Minibinder variants against a bacterial RES domain-containing protein

The binder covers a mixed surface of helices, loops and short strand segments on its target, a bacterial RES domain-containing protein. Basic residues are common there, alongside glycines, a few acidic residues and exposed hydrophobic side chains. The 76-residue minibinder meets this surface with two helices and a C-terminal tail.

Target sequence: MIVYRIAKLKKRATDLSGMGAYKEGGRWNNAGTYMLYTSENSSLAYLENLVHFEIENSPPNLYIMSIELKIDDTLIYTLPDKIYPANWQEIGNLQNKRIGDELMEERKFLGIKTRSAINKLEYNYLLNPLFPGYHELVSVRLVEELAVDARLVK

Starting binder: SERERRNRRYRREFFDLFRRHVRMFLRKIREAEKESEEAAEKAKRDFKSFLRNFAYLYLQLLKFEAEGDDDYNDQF

Computed backbone of the complex, before any changes:
Amino acid sequence: MIVYRIAKLKKRATDLSGMGAYKEGGRWNNAGTYMLYTSENSSLAYLENLVHFEIENSPPNLYIMSIELKIDDTLIYTLPDKIYPANWQEIGNLQNKRIGDELMEERKFLGIKTRSAINKLEYNYLLNPLFPGYHELVSVRLVEELAVDARLVK
Amino acid sequence: SERERRNRRYRREFFDLFRRHVRMFLRKIREAEKESEEAAEKAKRDFKSFLRNFAYLYLQLLKFEAEGDDDYNDQF
Repeated sequence: MIVYRIAKLKKRATDLSGMGAYKEGGRWNNAGTYMLYTSENSSLAYLENLVHFEIENSPPNLYIMSIELKIDDTLIYTLPDKIYPANWQEIGNLQNKRIGDELMEERKFLGIKTRSAINKLEYNYLLNPLFPGYHELVSVRLVEELAVDARLVK
Repeated sequence: SERERRNRRYRREFFDLFRRHVRMFLRKIREAEKESEEAAEKAKRDFKSFLRNFAYLYLQLLKFEAEGDDDYNDQF
């Protein structure tokens, strides 16, 4: 299957480490946990990045990574709706981060399928760089340059 | 500098994570050796895979330190 991720720099467009999540944390992990945030489609990946754009810091171009997962569905844990914390869409939800940290520490799954906080009808795939065989199962298939339309970054 | 302080923290946390996992895998190998040769071989293969994963992650950490703190903005 193919998942998508945006890189702001060409030198980052082949990076599968989840270094940003490790350094700063994210919606589903505390700092210190490796997690690679990807999206089920390229438009969702783009949208997830747009919410972080600032006018004076916006890059002129982005790089869309098409990432191949060489797996069956048994390696992906779909987070059940009943497990989502009541305020999971809010920034800084500690229960979200605990759920993500525990699933990554367990290493039972290559990744977690979670709803997007921006568009609940679509899904993100949160990959575990510490999963056994990760580098055989996860690879960058293609990198495409995307020019950011100036009307989106006002 | 604050950047140097953060980089020292990231490396410290990385090696804490590494040491925890090494202890866990060594324990699993010892337990598997008591069960069978097949279980021991699997546990050793899993440890080798872990060492490969951590070597990659460490190289990326060093590259990011050398290149400076770029805006990663790579978590949702």

All structures and binding effects described here, however plausible, are computed rather than measured. Each round compares a variant with the current lead, initially the starting binder.

Once Leu57→Phe is introduced in round 1, the design becomes a far weaker binder in the prediction. Leu57, on helix 2, rests against target Ser17, Tyr34 and Leu130. With phenylalanine, the binder cannot be placed reliably, which suggests that the ring is too bulky for this site. Leucine stays.

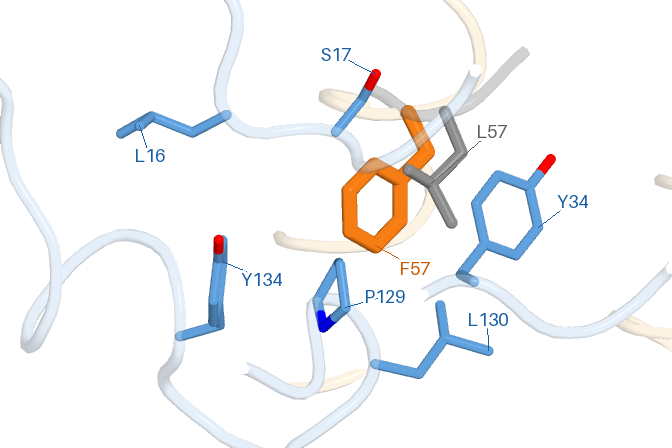
Leu57→Phe, with the old side chain gray, the new one orange, and target residues including Ser17, Tyr34 and Leu130 blue. In every panel, a dashed line is a polar contact in that particular model; a bond that most other predictions lack is treated as absent in the text.

In round 2, it would seem that His21→Leu leaves predicted affinity lower. Leucine at this helix 1 position still touches target Arg107 but cannot hydrogen-bond to it as histidine does. Binder Arg20 also loses its salt bridge to target Glu105. These polar losses may explain the drop in this background, and the edit is set aside.

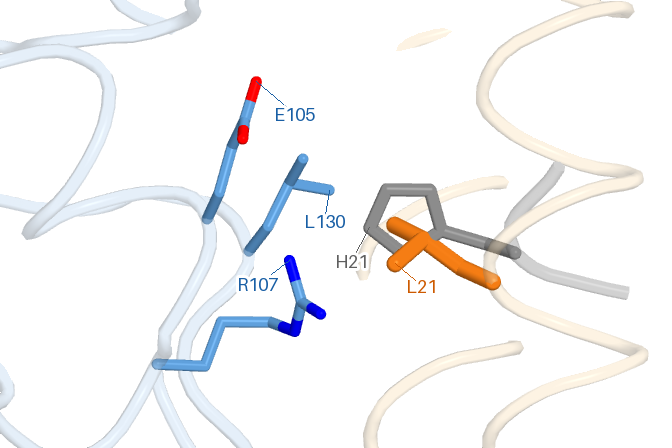
His21→Leu beside target Glu105, Arg107 and Leu130.

Round 3 assesses the Tyr10→Arg variant, whose modelled binding is weaker than the current lead's. Either residue on helix 1 makes a backbone hydrogen bond to target Tyr22 and lies against Lys23, so local contacts do not explain the result. Farther off, binder Tyr56 loses its hydrogen bond to target Asp15. Tyr10 is retained.

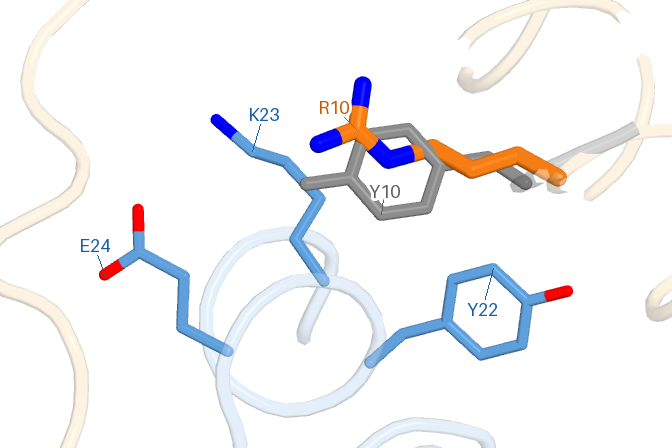
Tyr10→Arg with target Tyr22, Lys23 and Glu24.

With Phe50→Leu in round 4, the design becomes a tighter binder in the model. Phe50, on helix 2, has no consistent target contact, and leucine only grazes target Leu130. That hardly explains the gain, though a smaller side chain might let the helices settle better. This variant becomes the current lead.

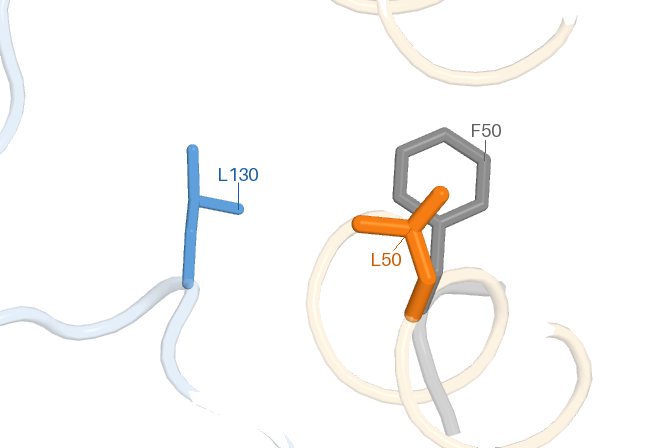
Phe50→Leu near target Leu130.

Asp46→Ile, in round 5, seems to leave expected affinity where it was. Isoleucine on helix 2 sits against target Pro132, which aspartate only brushes. The added nonpolar contact apparently offers little, and the edit is not kept.

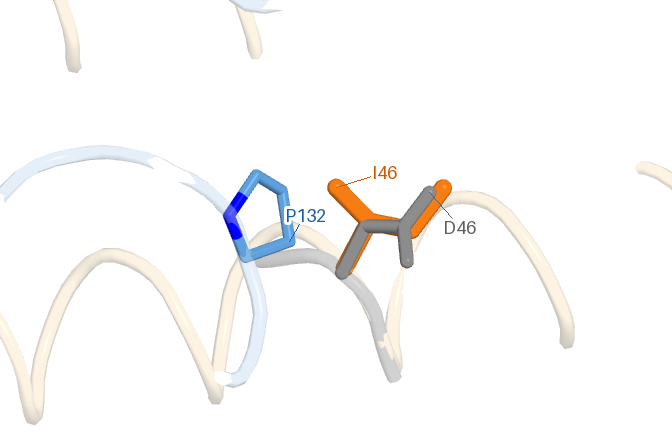
Asp46→Ile next to target Pro132.

The variant in round 6 is Phe54→Met, and its computed binding is on par with the current lead's. The flexible methionine on helix 2 touches target Leu130 more lightly than the ring does, and binder Arg52 loses its salt bridge to target Glu136. Both changes appear tolerable, but Phe54 stays.

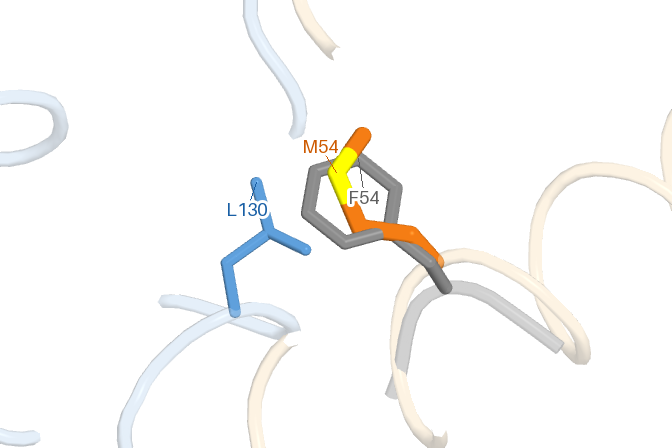
Phe54→Met beside target Leu130.

Once round 7 introduces Phe64→Ser, the design is predicted to bind more tightly. The ring, late in helix 2, leans on target Lys23, whereas serine hydrogen-bonds to it. Binder Asp69 also gains a salt bridge to target Arg12. A small polar group may suit this charged patch better, and the edit is carried forward.

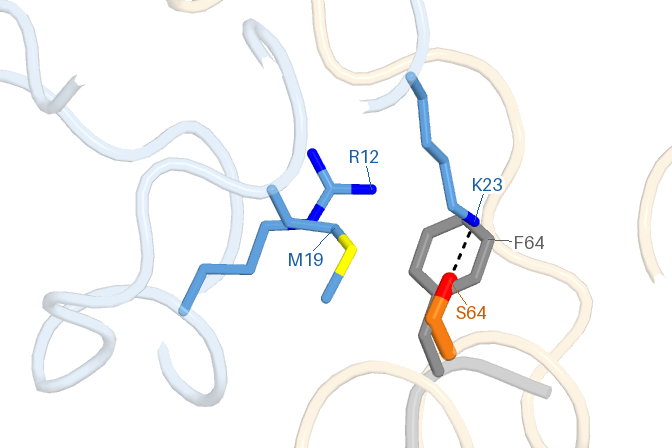
Phe64→Ser with target Arg12, Met19 and Lys23.

In round 8, Leu59→Lys appears to leave modelled affinity unchanged. Neither side chain engages the target consistently from this helix 2 position. The binder's tail loses hydrogen bonds to target Arg5 and Gly25 without evident cost. Leu59 remains.

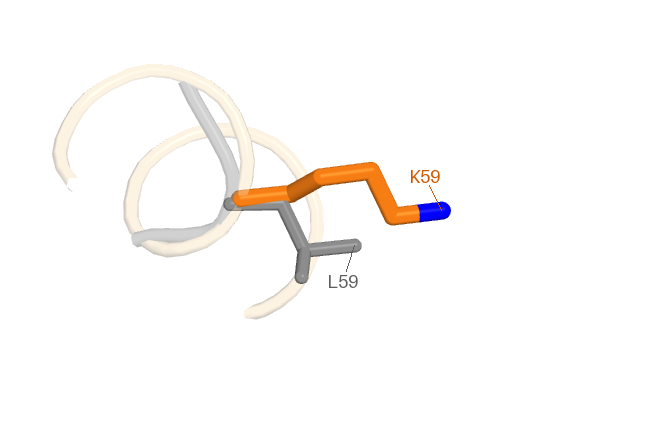
Leu59→Lys, with no target residue near enough to draw.

Round 9 examines Asp69→Gln, whose predicted binding matches the current lead's. Asp69, in the tail, forms salt bridges with target Lys11 and Arg12 and a backbone hydrogen bond to Lys23, while glutamine holds no lasting contact. Those interactions may be worth little in competition with water. The edit is not adopted.

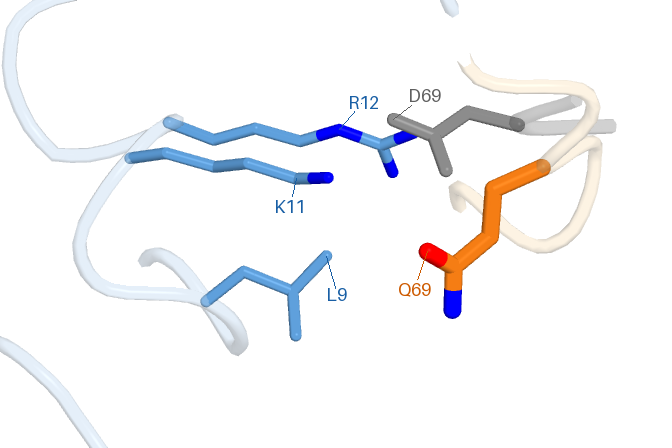
Asp69→Gln near target Leu9, Lys11 and Arg12.

With Phe25→Asp in place in round 10, the design is expected to bind more tightly. On helix 1, a ring lying against target Arg107 gives way to a carboxylate that forms a salt bridge with it. Binder His21 gains a hydrogen bond to target Glu105, while binder Leu57 loses contact with target Leu130. Charge pairing plausibly drives the gain, and Asp25 joins the current lead.

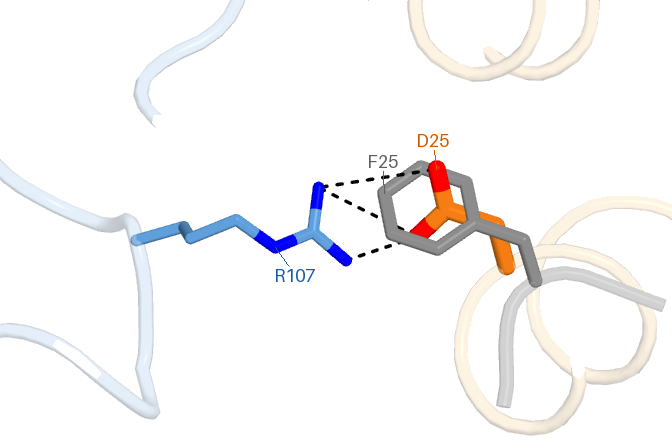
Phe25→Asp beside target Arg107.

It would seem that Gln75→Asn, in round 11, leaves computed affinity where it was. The tail's glutamine lies along target Gly20, Ala21, Gly26 and Tyr37 and hydrogen-bonds to the Gly25 backbone. The shorter asparagine gives these up for a backbone hydrogen bond to target His52, which may compensate. Gln75 stays.

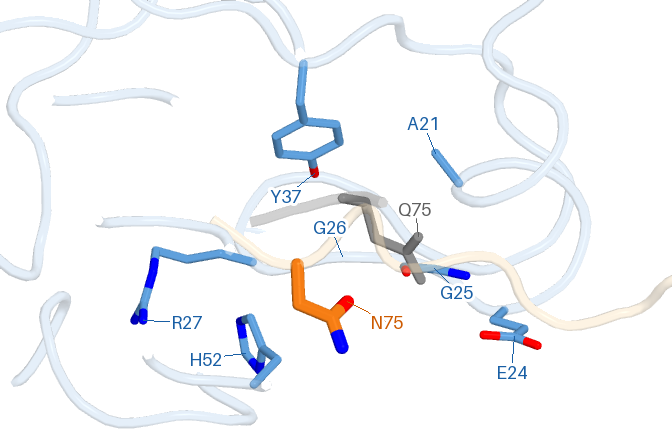
Gln75→Asn among target Ala21, Gly25, Gly26, Tyr37 and His52.

It is Met24→Trp that round 12 assesses, and modelled binding is level with the current lead's. Methionine on helix 1 skims target Glu105 and Arg107, and tryptophan skims only Glu105. The extra bulk finds no new surface and is not kept.

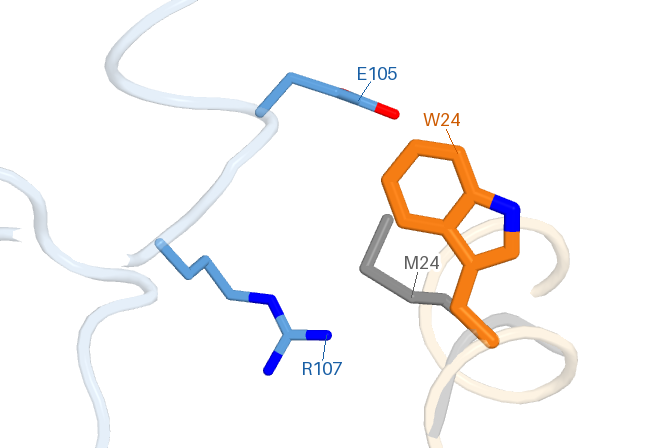
Met24→Trp near target Glu105 and Arg107.

Once Glu67→Tyr is introduced in round 13, predicted binding is neither tighter nor weaker. At the end of helix 2, a salt bridge to target Lys11 is replaced by tyrosine resting against that lysine. The exchange appears neutral, and Glu67 remains.

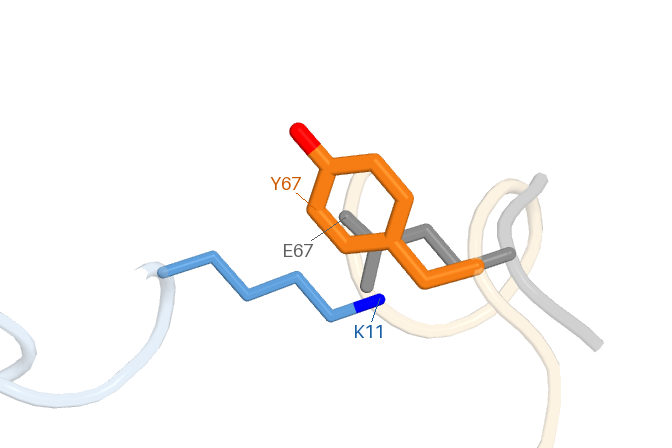
Glu67→Tyr beside target Lys11.

Round 14 repeats His21→Leu, which now seems to leave expected affinity unchanged. Leucine gives up hydrogen bonds to target Glu105 and Arg107 but still touches both. It also loses target Leu130, which binder Leu50 and Leu57 pick up. This repacking, or Asp25's hold on the arginine, may explain the difference from round 2. His21 is retained.

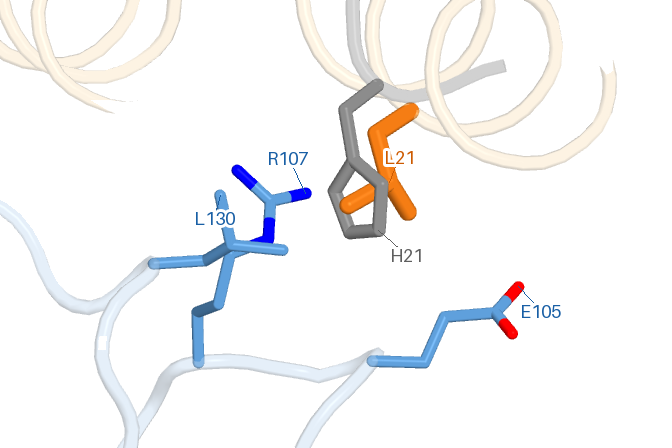
His21→Leu with target Glu105, Arg107 and Leu130.

The round 15 variant is Glu67→Lys, whose computed binding is comparable to the current lead's. Reversing the charge removes the salt bridge to target Lys11, while binder Asp71 gains one to target Lys8. Together with round 13, this suggests that the Lys11 pairing is dispensable. The current lead stands.

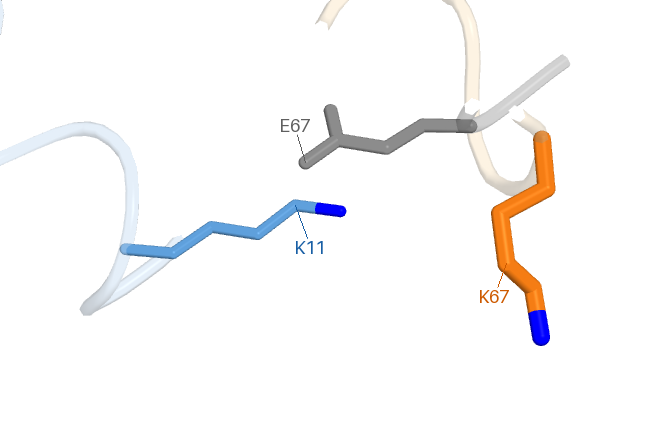
Glu67→Lys near target Lys11.

After His21→Phe in round 16, the design binds neither more nor less tightly in the model. The ring keeps histidine's contact with target Glu105, Arg107 and Leu130 without its hydrogen bonds, so filling the space may suffice in this background. The edit is not carried forward.

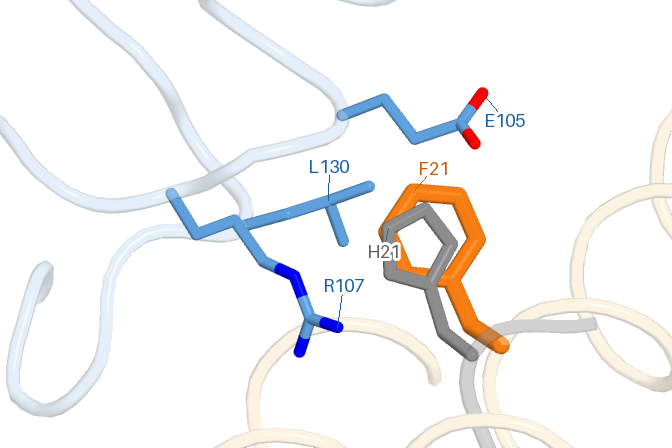
His21→Phe beside target Glu105, Arg107 and Leu130.

In round 17, Asn73→Asp appears to leave predicted affinity about the same. This tail position shifts its contact from target His52 to Ala7 and still hydrogen-bonds to Lys8. Neighbouring binder Asp74 loses its salt bridge to target Arg5, suggesting that the tail can rearrange at little cost. Asn73 stays.

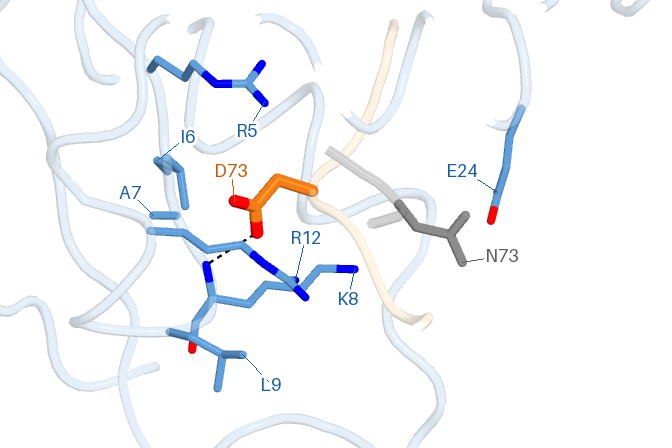
Asn73→Asp among target residues including Arg5, Ala7 and Lys8.

The best design of the series carries Phe25→Asp + Phe50→Leu + Phe64→Ser. It is predicted to bind far better than the start, and its interface is modelled with confidence.

Final binder: SERERRNRRYRREFFDLFRRHVRMDLRKIREAEKESEEAAEKAKRDFKSLLRNFAYLYLQLLKSEAEGDDDYNDQF

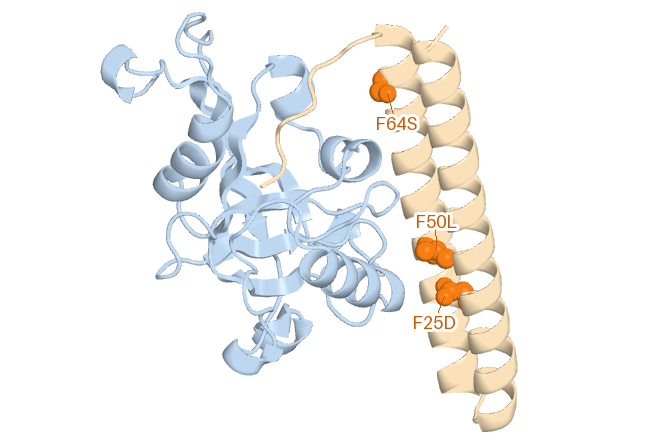
The whole final complex, with the target pale blue, the binder pale orange, and binder Asp25, Leu50 and Ser64 as orange spheres.

The predictions favor a hydrophobic centre with polar partners for the basic residues around it. Binder Phe14, Leu17, Phe54 and Leu57 cover the patch around target Tyr34 and Leu130, while binder Asn53 hydrogen-bonds to the target's loop backbone and Phe76 holds the tail against target Arg27 and Tyr37. Of these, only positions 54 and 57 are tested. Leucine is favored over phenylalanine at binder positions 50 and 57, an acidic side chain at 25 opposite target Arg107, and a small hydrogen-bonding one at 64 opposite target Lys23.

The predictions argue most strongly against phenylalanine at binder position 57, and also against arginine at 10. Histidine is the safer choice at 21, where the cost of leucine depends on the surrounding sequence. The edits tried at 24, 46, 54, 59, 67, 69, 73 and 75 make little predicted difference, so a contact gained or lost there is a poor guide to a better design.